# Lysines, Methionine and an Acidic Strand: Designing a Minibinder for a SUKH Protein

The target is a SUKH superfamily protein from Flammeovirgaceae, and the sequence used may be one domain of it: MTDQELNRLFKNHKIPSDYIKLRNFEFSLDSQSDYYSNGFELLFDENDFMLKTYSTDNSFLDSFIIFAQADGTGSLYAYWLNNGELTQDTPIVIFGSEEGVYAIADNFKDLLKILTFDSEPMVYYDEISYYKNLADYNVSKNRSEYIKWLKSEFKIDPIESTEELVLIAQQKYQKDLEAWINKFTEI

The binder is a 90-residue minibinder, and this is its starting sequence: DEDIEEWIKEMAEEVKEELNEYVEENGVDVSGFEDQAEKYMKKMIQMYHRKKDEEDFDEEELKEKIEKRIEVFVKRIKIIVKIEKEEREQ

Predicted starting complex, target first:
Amino acid sequence: MTDQELNRLFKNHKIPSDYIKLRNFEFSLDSQSDYYSNGFELLFDENDFMLKTYSTDNSFLDSFIIFAQADGTGSLYAYWLNNGELTQDTPIVIFGSEEGVYAIADNFKDLLKILTFDSEPMVYYDEISYYKNLADYNVSKNRSEYIKWLKSEFKIDPIESTEELVLIAQQKYQKDLEAWINKFTEI
Amino acid sequence: DEDIEEWIKEMAEEVKEELNEYVEENGVDVSGFEDQAEKYMKKMIQMYHRKKDEEDFDEEELKEKIEKRIEVFVKRIKIIVKIEKEEREQ
């Protein structure tokens, strides 16, 4: 994947360094077809089709940068440029494979923490969460490499629950995110 | 337990058939589309198992919720396929 393709994906915004670090980690893996967090992988093709299901208005389209598959069902992670800028502090939202846009991380580093939980997002009764049934859980094949890399690169340890991180993002951003979406949709 | 999983699996096959027919009719080959549907149905099985152990579990209510979620999932894929077809024809 070329630098030109990556710049187009990021709509010519300066690419955050923490994203680049994750991209380099992902490309370093011997088994590229295996997850390091279940259902998660970076996407390098433009994914504006999902955005266009909400609006074709350029103000709407330019406010999101979709950068990753969130799960195997077609849910997508995006930066939400709520102030027009892309920085390390930009919040992360999910576009659900079944209608809905949810704030899930206050910033990219919080997403990196969530990924240590090694579970896909799930929407239930309009609430988003990361759920893991230990009886059915299959650890992602590259999780140990991810945990090791994350500790080395960011001094971040794995978490036992995503609930607090998701709640913080929801409390800070969800109301404004819904208002933003509703501004461009016909109801 | 096994009855609900089988019911969801039967729904999964119906969803895959419906989506394949829609993709064929519109001339758009969305890679990973059937795989996404299969994984979504596995998520519905996981949701069932999460909820069946709750004290207020109501099997028929959960079935209705699962059916509605599957309907929305299918609808969104059809919208994406339609948008992609329209852009290809430009």

Every structure and every verdict below is computed, and nothing here has been measured at the bench.

The starting design meets the target with two of its helices, helix 2 and helix 3. On helix 2, the binder's K43 forms salt bridges with the target's D71 and E120, while its Y40 hydrogen-bonds to the target's E98. On helix 3, R69 pairs with E98, and further along, R76, I79 and I83 approach a target helix that contains F49, K52, T53 and Y54. Near the end of helix 3, E87 forms a salt bridge with K52. The target surface is thus mixed: acidic at D71, E98, E99 and E120, but with greasy and aromatic side chains close by.

## The middle of helix 3, facing E98, E99 and T53

Trial 1 is R69H, on helix 3 of the binder. The mutation is predicted to be strongly deleterious. In the starting design, R69 forms a salt bridge with the target's E98, rests against V123 and hydrogen-bonds to V123's backbone. With H69, the model finds no placement it can trust, so there are no new contacts to interpret. A likely reason is that histidine is shorter than arginine and usually carries little positive charge, making it a poor partner for E98.

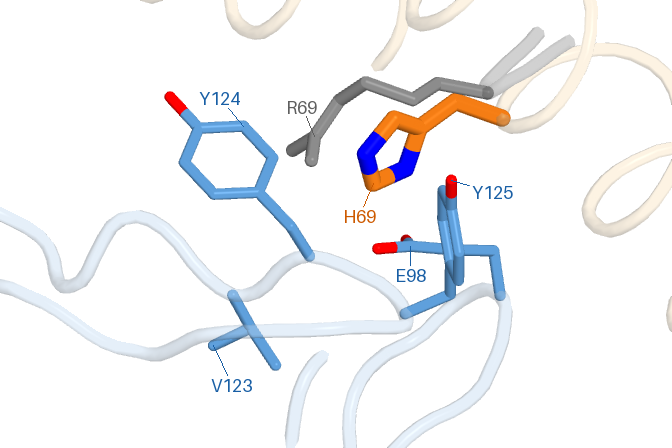
Close-up of R69H, with the old side chain in gray, the new one in orange and the target's E98, V123, Y124 and Y125 in blue. Throughout, dashed lines are the polar contacts of just the one model drawn; the text counts only contacts that most of the models share.

Trial 2 leaves R69 in place and makes I79N, further along helix 3. This mutation, too, is predicted to be strongly deleterious. I79 touches the target's T53 with a greasy side chain. N79 is polar and shorter, and the complex again loses a dependable placement. The lost apolar contact may contribute, but one contact with T53 hardly explains so large a drop.

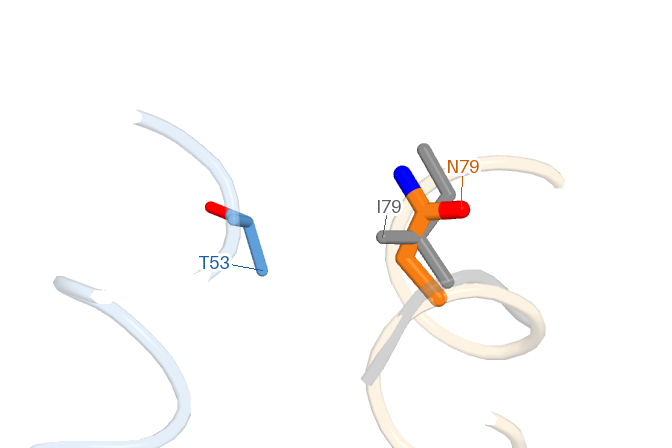
Close-up of I79N, with the variant laid onto the earlier design's pose and the target's T53 shown.

Trial 3 tests the same position with I79K. This mutation is predicted to be beneficial, and it is carried forward. K79 keeps the contact with T53 and adds a salt bridge to the target's E99. The neighboring R76 shifts as well, gaining M50 and a salt bridge with E99 while giving up E98. The probable advantage is charge: lysine is long and positive, and it lies beside an acidic residue that isoleucine could not pair with.

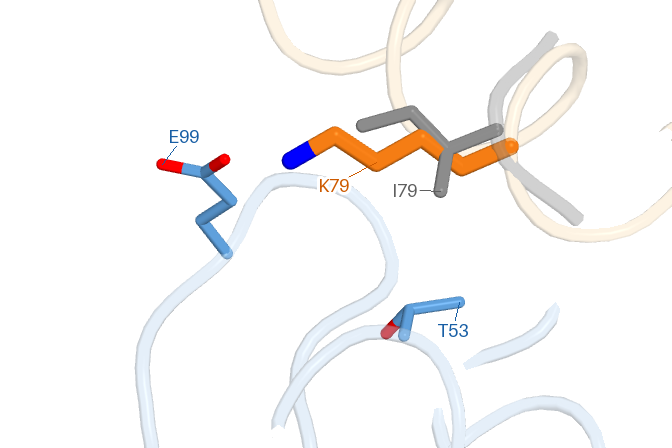
Close-up of I79K, with the target's T53 and E99 shown.

Trial 4 returns to position 69 with R69D, now in the background containing K79. The mutation is predicted to be strongly deleterious, so R69 stays. Here a positive side chain that pairs with the target's E98 becomes a negative one, and no reliable placement remains. Repulsion between D69 and E98 is a reasonable inference. Together with R69H, the result suggests that this position needs arginine's length and full positive charge, although lysine is not tried.

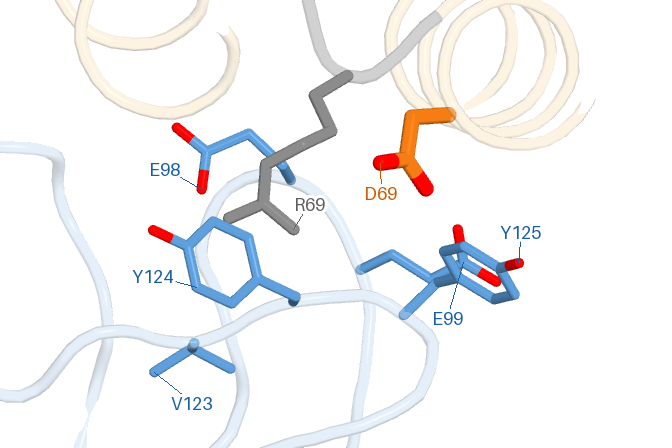
Close-up of R69D, with the target's E98, E99, V123, Y124 and Y125 shown.

Trial 5 is R76M, between those two positions on helix 3. The mutation is predicted to be beneficial and joins the best design so far. R76 had a hydrogen bond to the target's T53 and a salt bridge with E99, and it also touched M50, Y54 and S97. M76 gives up both polar links but still lies against T53, S97, E98 and E99. Since K79 already offers a positive charge to E99, the arginine's charge may be dispensable here, leaving a flexible, uncharged side chain to fill the space.

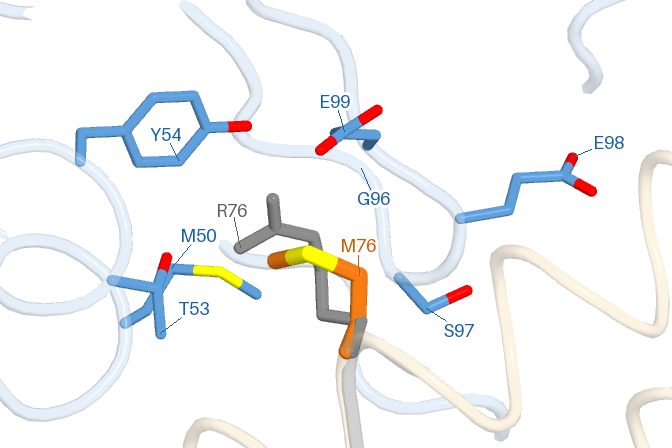
Close-up of R76M, with the target's M50, T53, Y54, G96, S97, E98 and E99 shown.

## Y125 and the G72–T73 loop

Trial 6 is K65F, near the start of helix 3. The mutation is predicted to be strongly deleterious. K65 rests against the target's Y125. F65 instead meets G72 and T73, because the whole binder adopts a different pose. Swapping a charged side chain for a large aromatic one seems to favor another arrangement, but the contacts do not show why that arrangement is so much poorer.

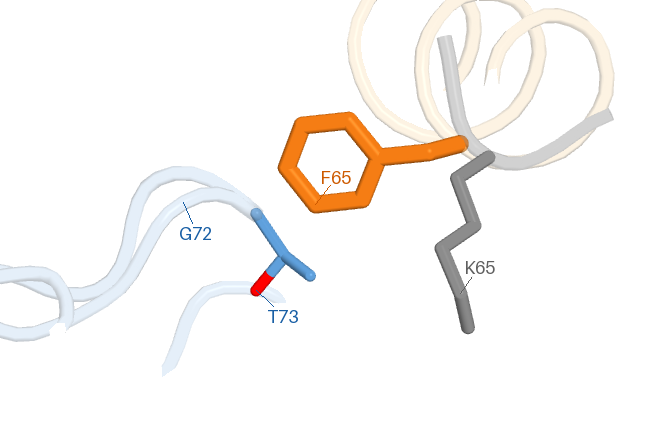
Close-up of K65F, with the old binder laid onto the new pose and the target's G72 and T73 shown.

Trial 7 is Q36N, at the start of the helix 2 contact surface. The mutation is predicted to be neutral, and Q36 is kept for now. Q36 touches the target's T73. N36 maintains that contact and adds a hydrogen bond to the backbone of G72. Both side chains are polar amides, so a similar result is unsurprising, and the additional hydrogen bond brings no visible gain.

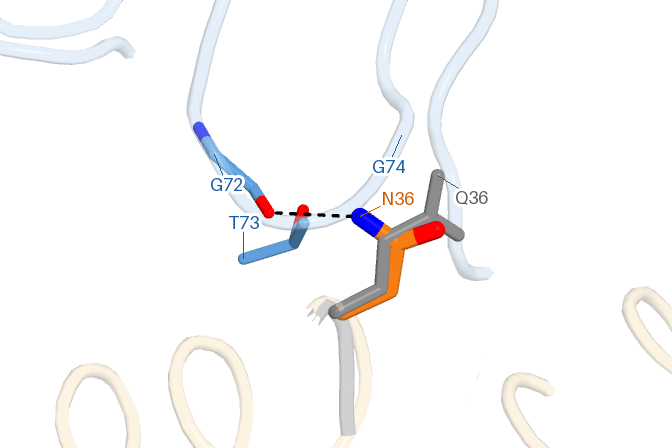
Close-up of Q36N, with the target's G72, T73 and G74 shown.

Trial 8 is H49K, on helix 2. It is likewise predicted to be neutral, and the best design so far does not change. Neither H49 nor K49 holds a lasting contact with the target. Two binder neighbors do pick up hydrogen bonds, K51 to the target's Y125 and E54 to its Y124, yet the prediction barely responds. A side chain that makes no steady contact has little to lose when it is replaced.

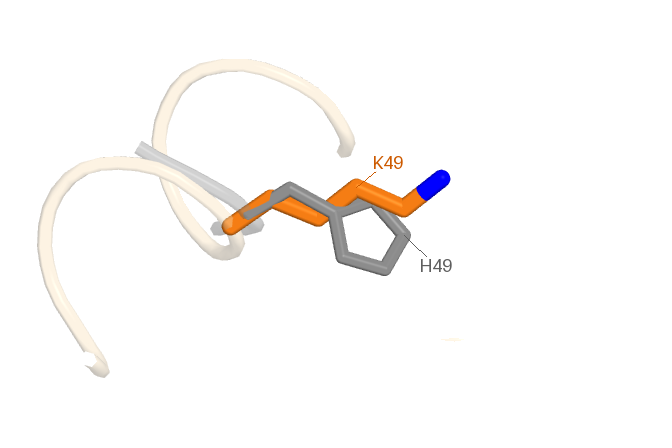
Close-up of H49K, where no target residue is near enough to be drawn.

## Combined changes on both helices

Trial 9 makes four mutations at once: Q36M + K51M + K79E + E87F. The set is predicted to be strongly deleterious and is not kept. Before the change, the binder's K79 pairs with the target's E99 and its E87 pairs with K52, while Q36 touches T73 and K51 touches Y124. Afterward, no trustworthy placement is left. K79E puts a negative charge near E99, and E87F removes the partner of K52, so both are plausible culprits. The combination cannot show which mutation matters most.

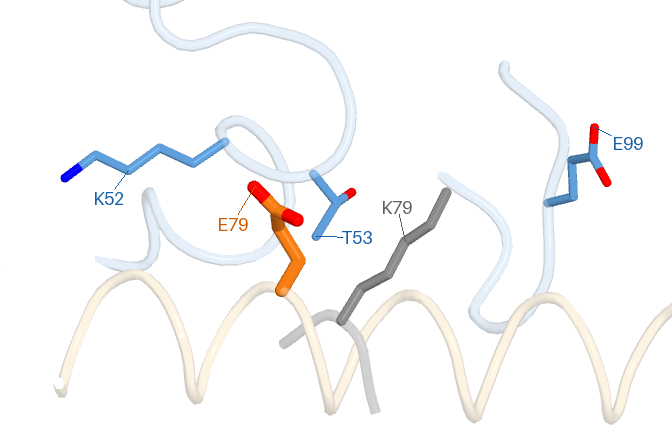
Close-up of K79E, with the target's K52, T53 and E99 shown.

Trial 10 is also a set of four: Q36N + H49K + R50I + I83V. This set is predicted to be beneficial and becomes the best design so far. N36 again hydrogen-bonds to the backbone of the target's G72, and K49 makes only a marginal contact with D136. I50 keeps arginine's contact with Y131 and adds M122, which suits an apolar side chain. V83 touches F49, K52 and T53, just as I83 did. M76 also gains M50 and Y54 while losing E98. Q36N and H49K were each neutral alone, so the gain may come from R50I, from I83V or from the combination; neither of those two is tested separately.

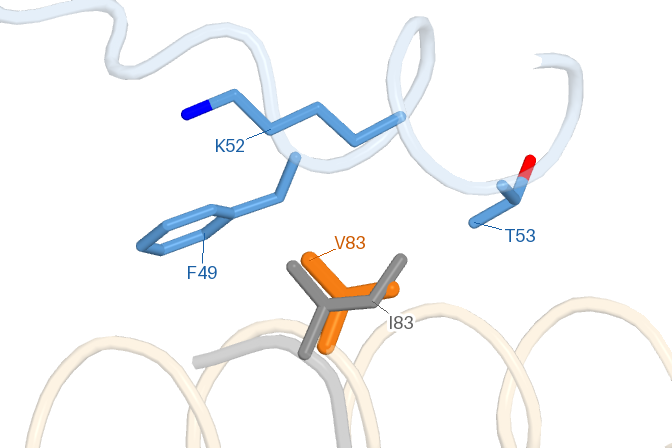
Close-up of I83V, with the target's F49, K52 and T53 shown.

## Helix 3 beside T53, S97 and E99

Trial 11 is M76F. The mutation is predicted to be strongly deleterious, so M76 remains. M76 reaches the target's M50, T53, Y54, S97 and E99. F76 keeps M50 and S97 and picks up G74, but it loses T53, Y54 and E99. Both side chains are apolar, so greasiness alone is not enough. Phenylalanine's bulkier, more rigid ring probably fits this spot less well than methionine's flexible chain.

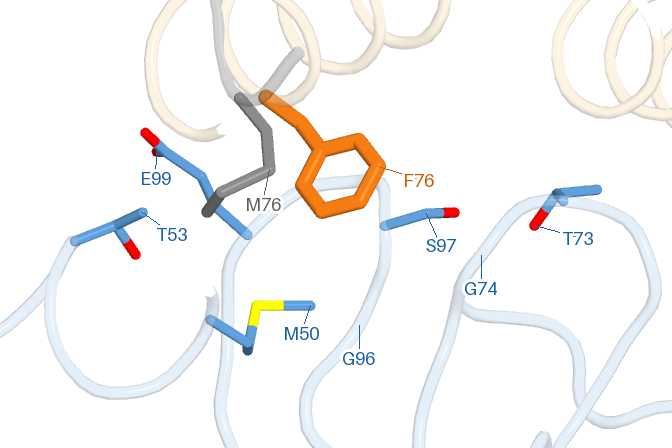
Close-up of M76F, with the target's M50, T53, T73, G74, G96, S97 and E99 shown.

Trial 12 is V72A, one turn earlier on helix 3. The mutation is predicted to be neutral and is not adopted. V72 touches the target's E98 and E99, while the smaller A72 touches only E98. Trimming this side chain therefore costs a contact without a clear penalty, perhaps because a small apolar group gains little from acidic neighbors.

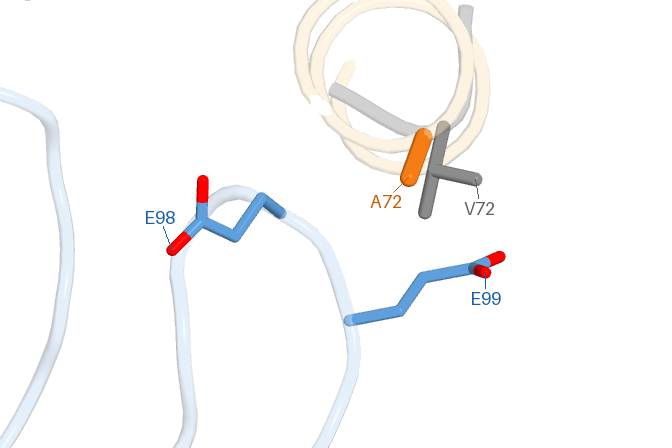
Close-up of V72A, with the target's E98 and E99 shown.

Trial 13 combines Y40N + K51M + K65V + M76N. The set is predicted to be strongly deleterious. It removes the tyrosine that hydrogen-bonds to the target's E98 and touches T73, as well as the lysines that meet Y124 and Y125. It also replaces M76 with a shorter, polar side chain. The model no longer places the binder with any assurance. Several useful contacts are at risk at once, so the blame cannot be divided among them.

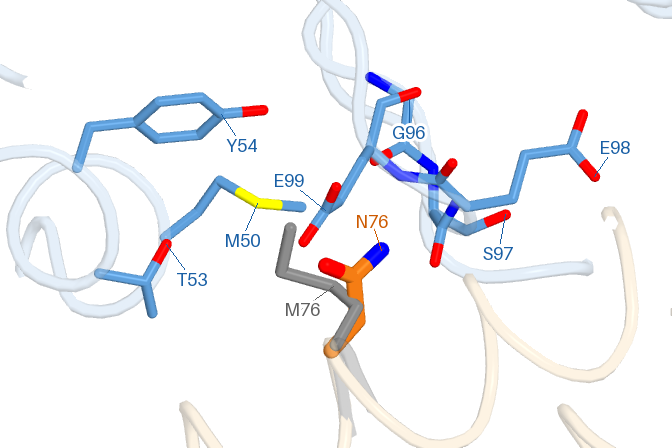
Close-up of M76N, with the variant laid onto the earlier design's pose and the target's M50, T53, Y54, G96, S97, E98 and E99 shown.

Trial 14 is F73P, within helix 3. The mutation is predicted to be strongly deleterious. F73 rests against the target's S97, and with P73 the placement becomes unreliable. Proline disrupts helices, so the damage probably reaches beyond this one contact to the helix that carries much of the interface.

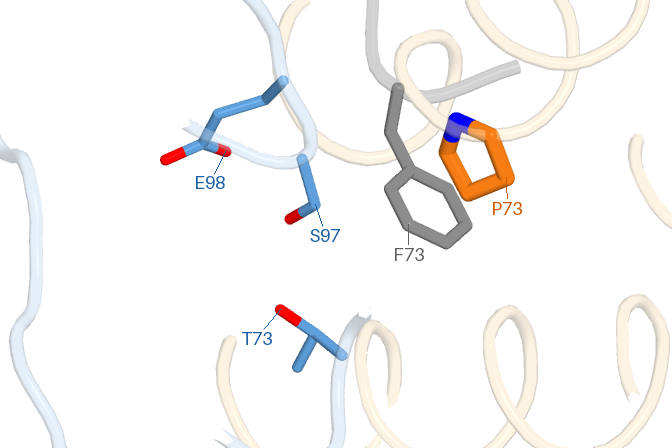
Close-up of F73P, with the variant laid onto the earlier design's pose and the target's T73, S97 and E98 shown.

Trial 15 is K75N, also on helix 3. This mutation is predicted to be neutral, and K75 stays. K75 makes only a glancing contact with the target's E99, and N75 makes no lasting one. K79 already pairs with E99, which may be why the loss of a second, loosely placed lysine matters little.

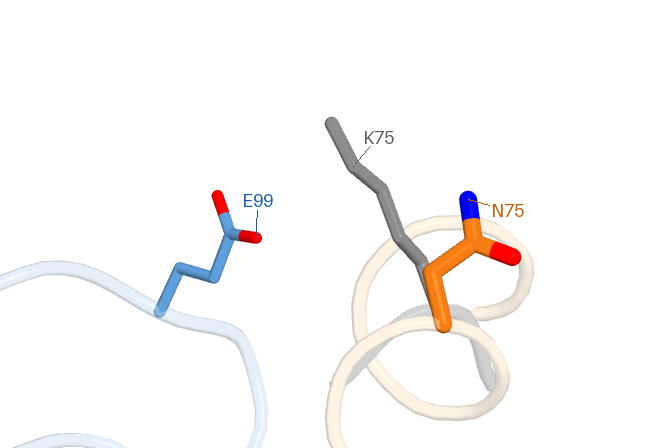
Close-up of K75N, with the target's E99 shown.

## Helix 2 against M122, Y124 and Y131

Trial 16 joins M44E + K49Y + K51M + E61I. The set is predicted to be strongly deleterious. E44 touches the target's Y124 but also brings a negative charge close to E98. K51 loses its contact with Y124, and E61 loses its hydrogen bond to Y125. Elsewhere in the binder, I50 leaves M122, L62 leaves Y124 and R69 leaves V123. Charge repulsion at E98 is a likely contributor, but the mutations are not separated.

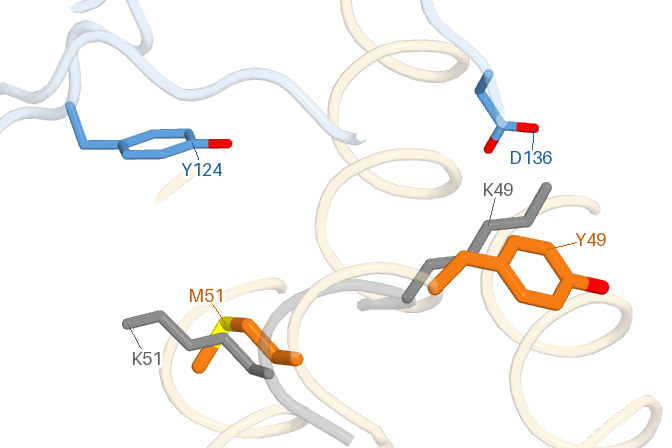
Close-up of K51M and K49Y, with the target's Y124 and D136 shown.

Trial 17 is Q46L. It is predicted to be neutral, leaving the best design so far as it was. Q46 has only slight contact with the target's Y131 and N133. L46 settles against M122 and N133. The apolar match with M122 looks sensible, but it may be offset by placing a greasy side chain beside polar N133.

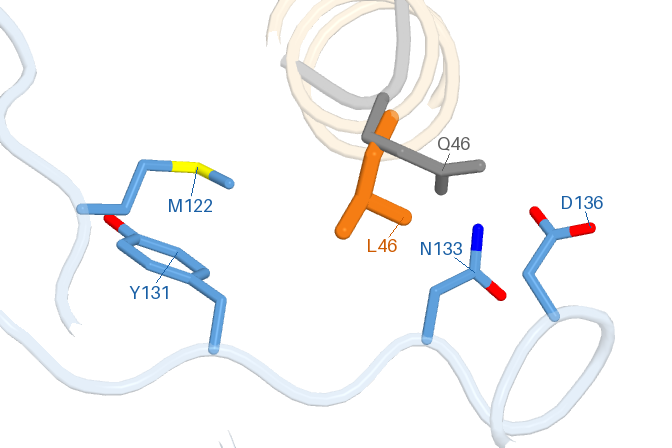
Close-up of Q46L, with the target's M122, Y131, N133 and D136 shown.

Trial 18 is M47F. The mutation is predicted to be neutral, and M47 is retained. M47 touches the target's M122 and Y124, whereas F47 keeps only Y124. Around it, I50 gains Y124 and K51 gains Y125, while L62 loses Y124, K65 loses Y125 and R69 loses E98. Both side chains are apolar and can rest against an aromatic residue, so these gains and losses may roughly cancel.

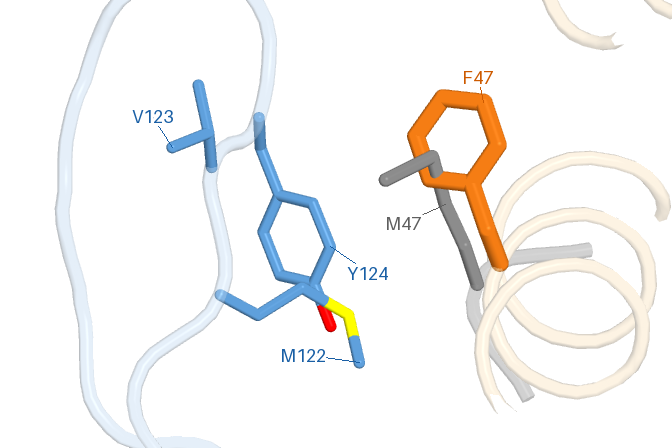
Close-up of M47F, with the target's M122, V123 and Y124 shown.

## The finished interface

The best design overall is the one established by Q36N + H49K + R50I + I83V, on top of I79K and R76M. Compared with the starting design, these changes together are predicted to be strongly beneficial, and the model places the final complex with confidence. Its sequence is: DEDIEEWIKEMAEEVKEELNEYVEENGVDVSGFEDNAEKYMKKMIQMYKIKKDEEDFDEEELKEKIEKRIEVFVKMIKKIVKVEKEEREQ

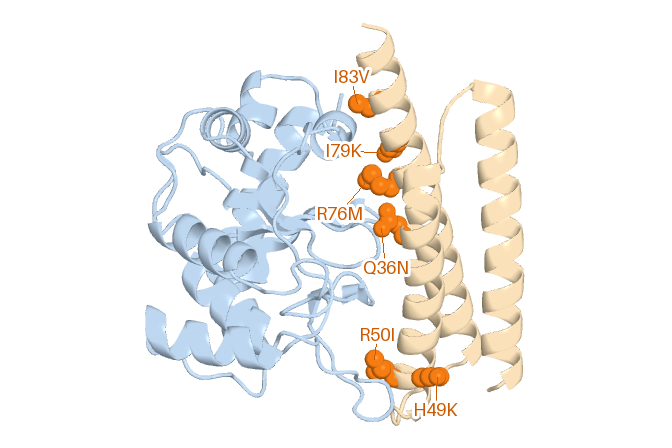
The whole final complex, with the target in pale blue, the binder in pale orange and the side chains that differ from the start as orange spheres.

## What this target wants from a binder

The predictions favor positive charge opposite the target's acidic residues. Position 69 is the clearest case: arginine pairs with E98, and both histidine and aspartate fail there. At position 79, lysine is favored beside T53 and E99, while asparagine fails, and glutamate appears only in a failed combination. K43, which pairs with D71 and E120, is never varied, so its importance is inferred from its contacts alone.

Position 76 favors a long, flexible, uncharged side chain. Methionine is predicted to do better than arginine and much better than phenylalanine; asparagine was tried only within a failed set. Nearby, position 73 should not be proline, and position 65 should not be phenylalanine. Valine at 72 can shrink to alanine with little expected change.

On helix 2, a polar amide at 36 suits the G72–T73 loop, with glutamine and asparagine about equal. Apolar side chains at 47 and 50 have suitable neighbors in M122 and in Y124 or Y131, though the benefit of I50 is not isolated. Positions 49 and 75 hardly touch the target, and the single changes tried there have little effect.

The main things to avoid are negative charge near E98 or E99, a helix breaker in helix 3, and the assumption that a larger aromatic side chain or an additional contact must improve binding.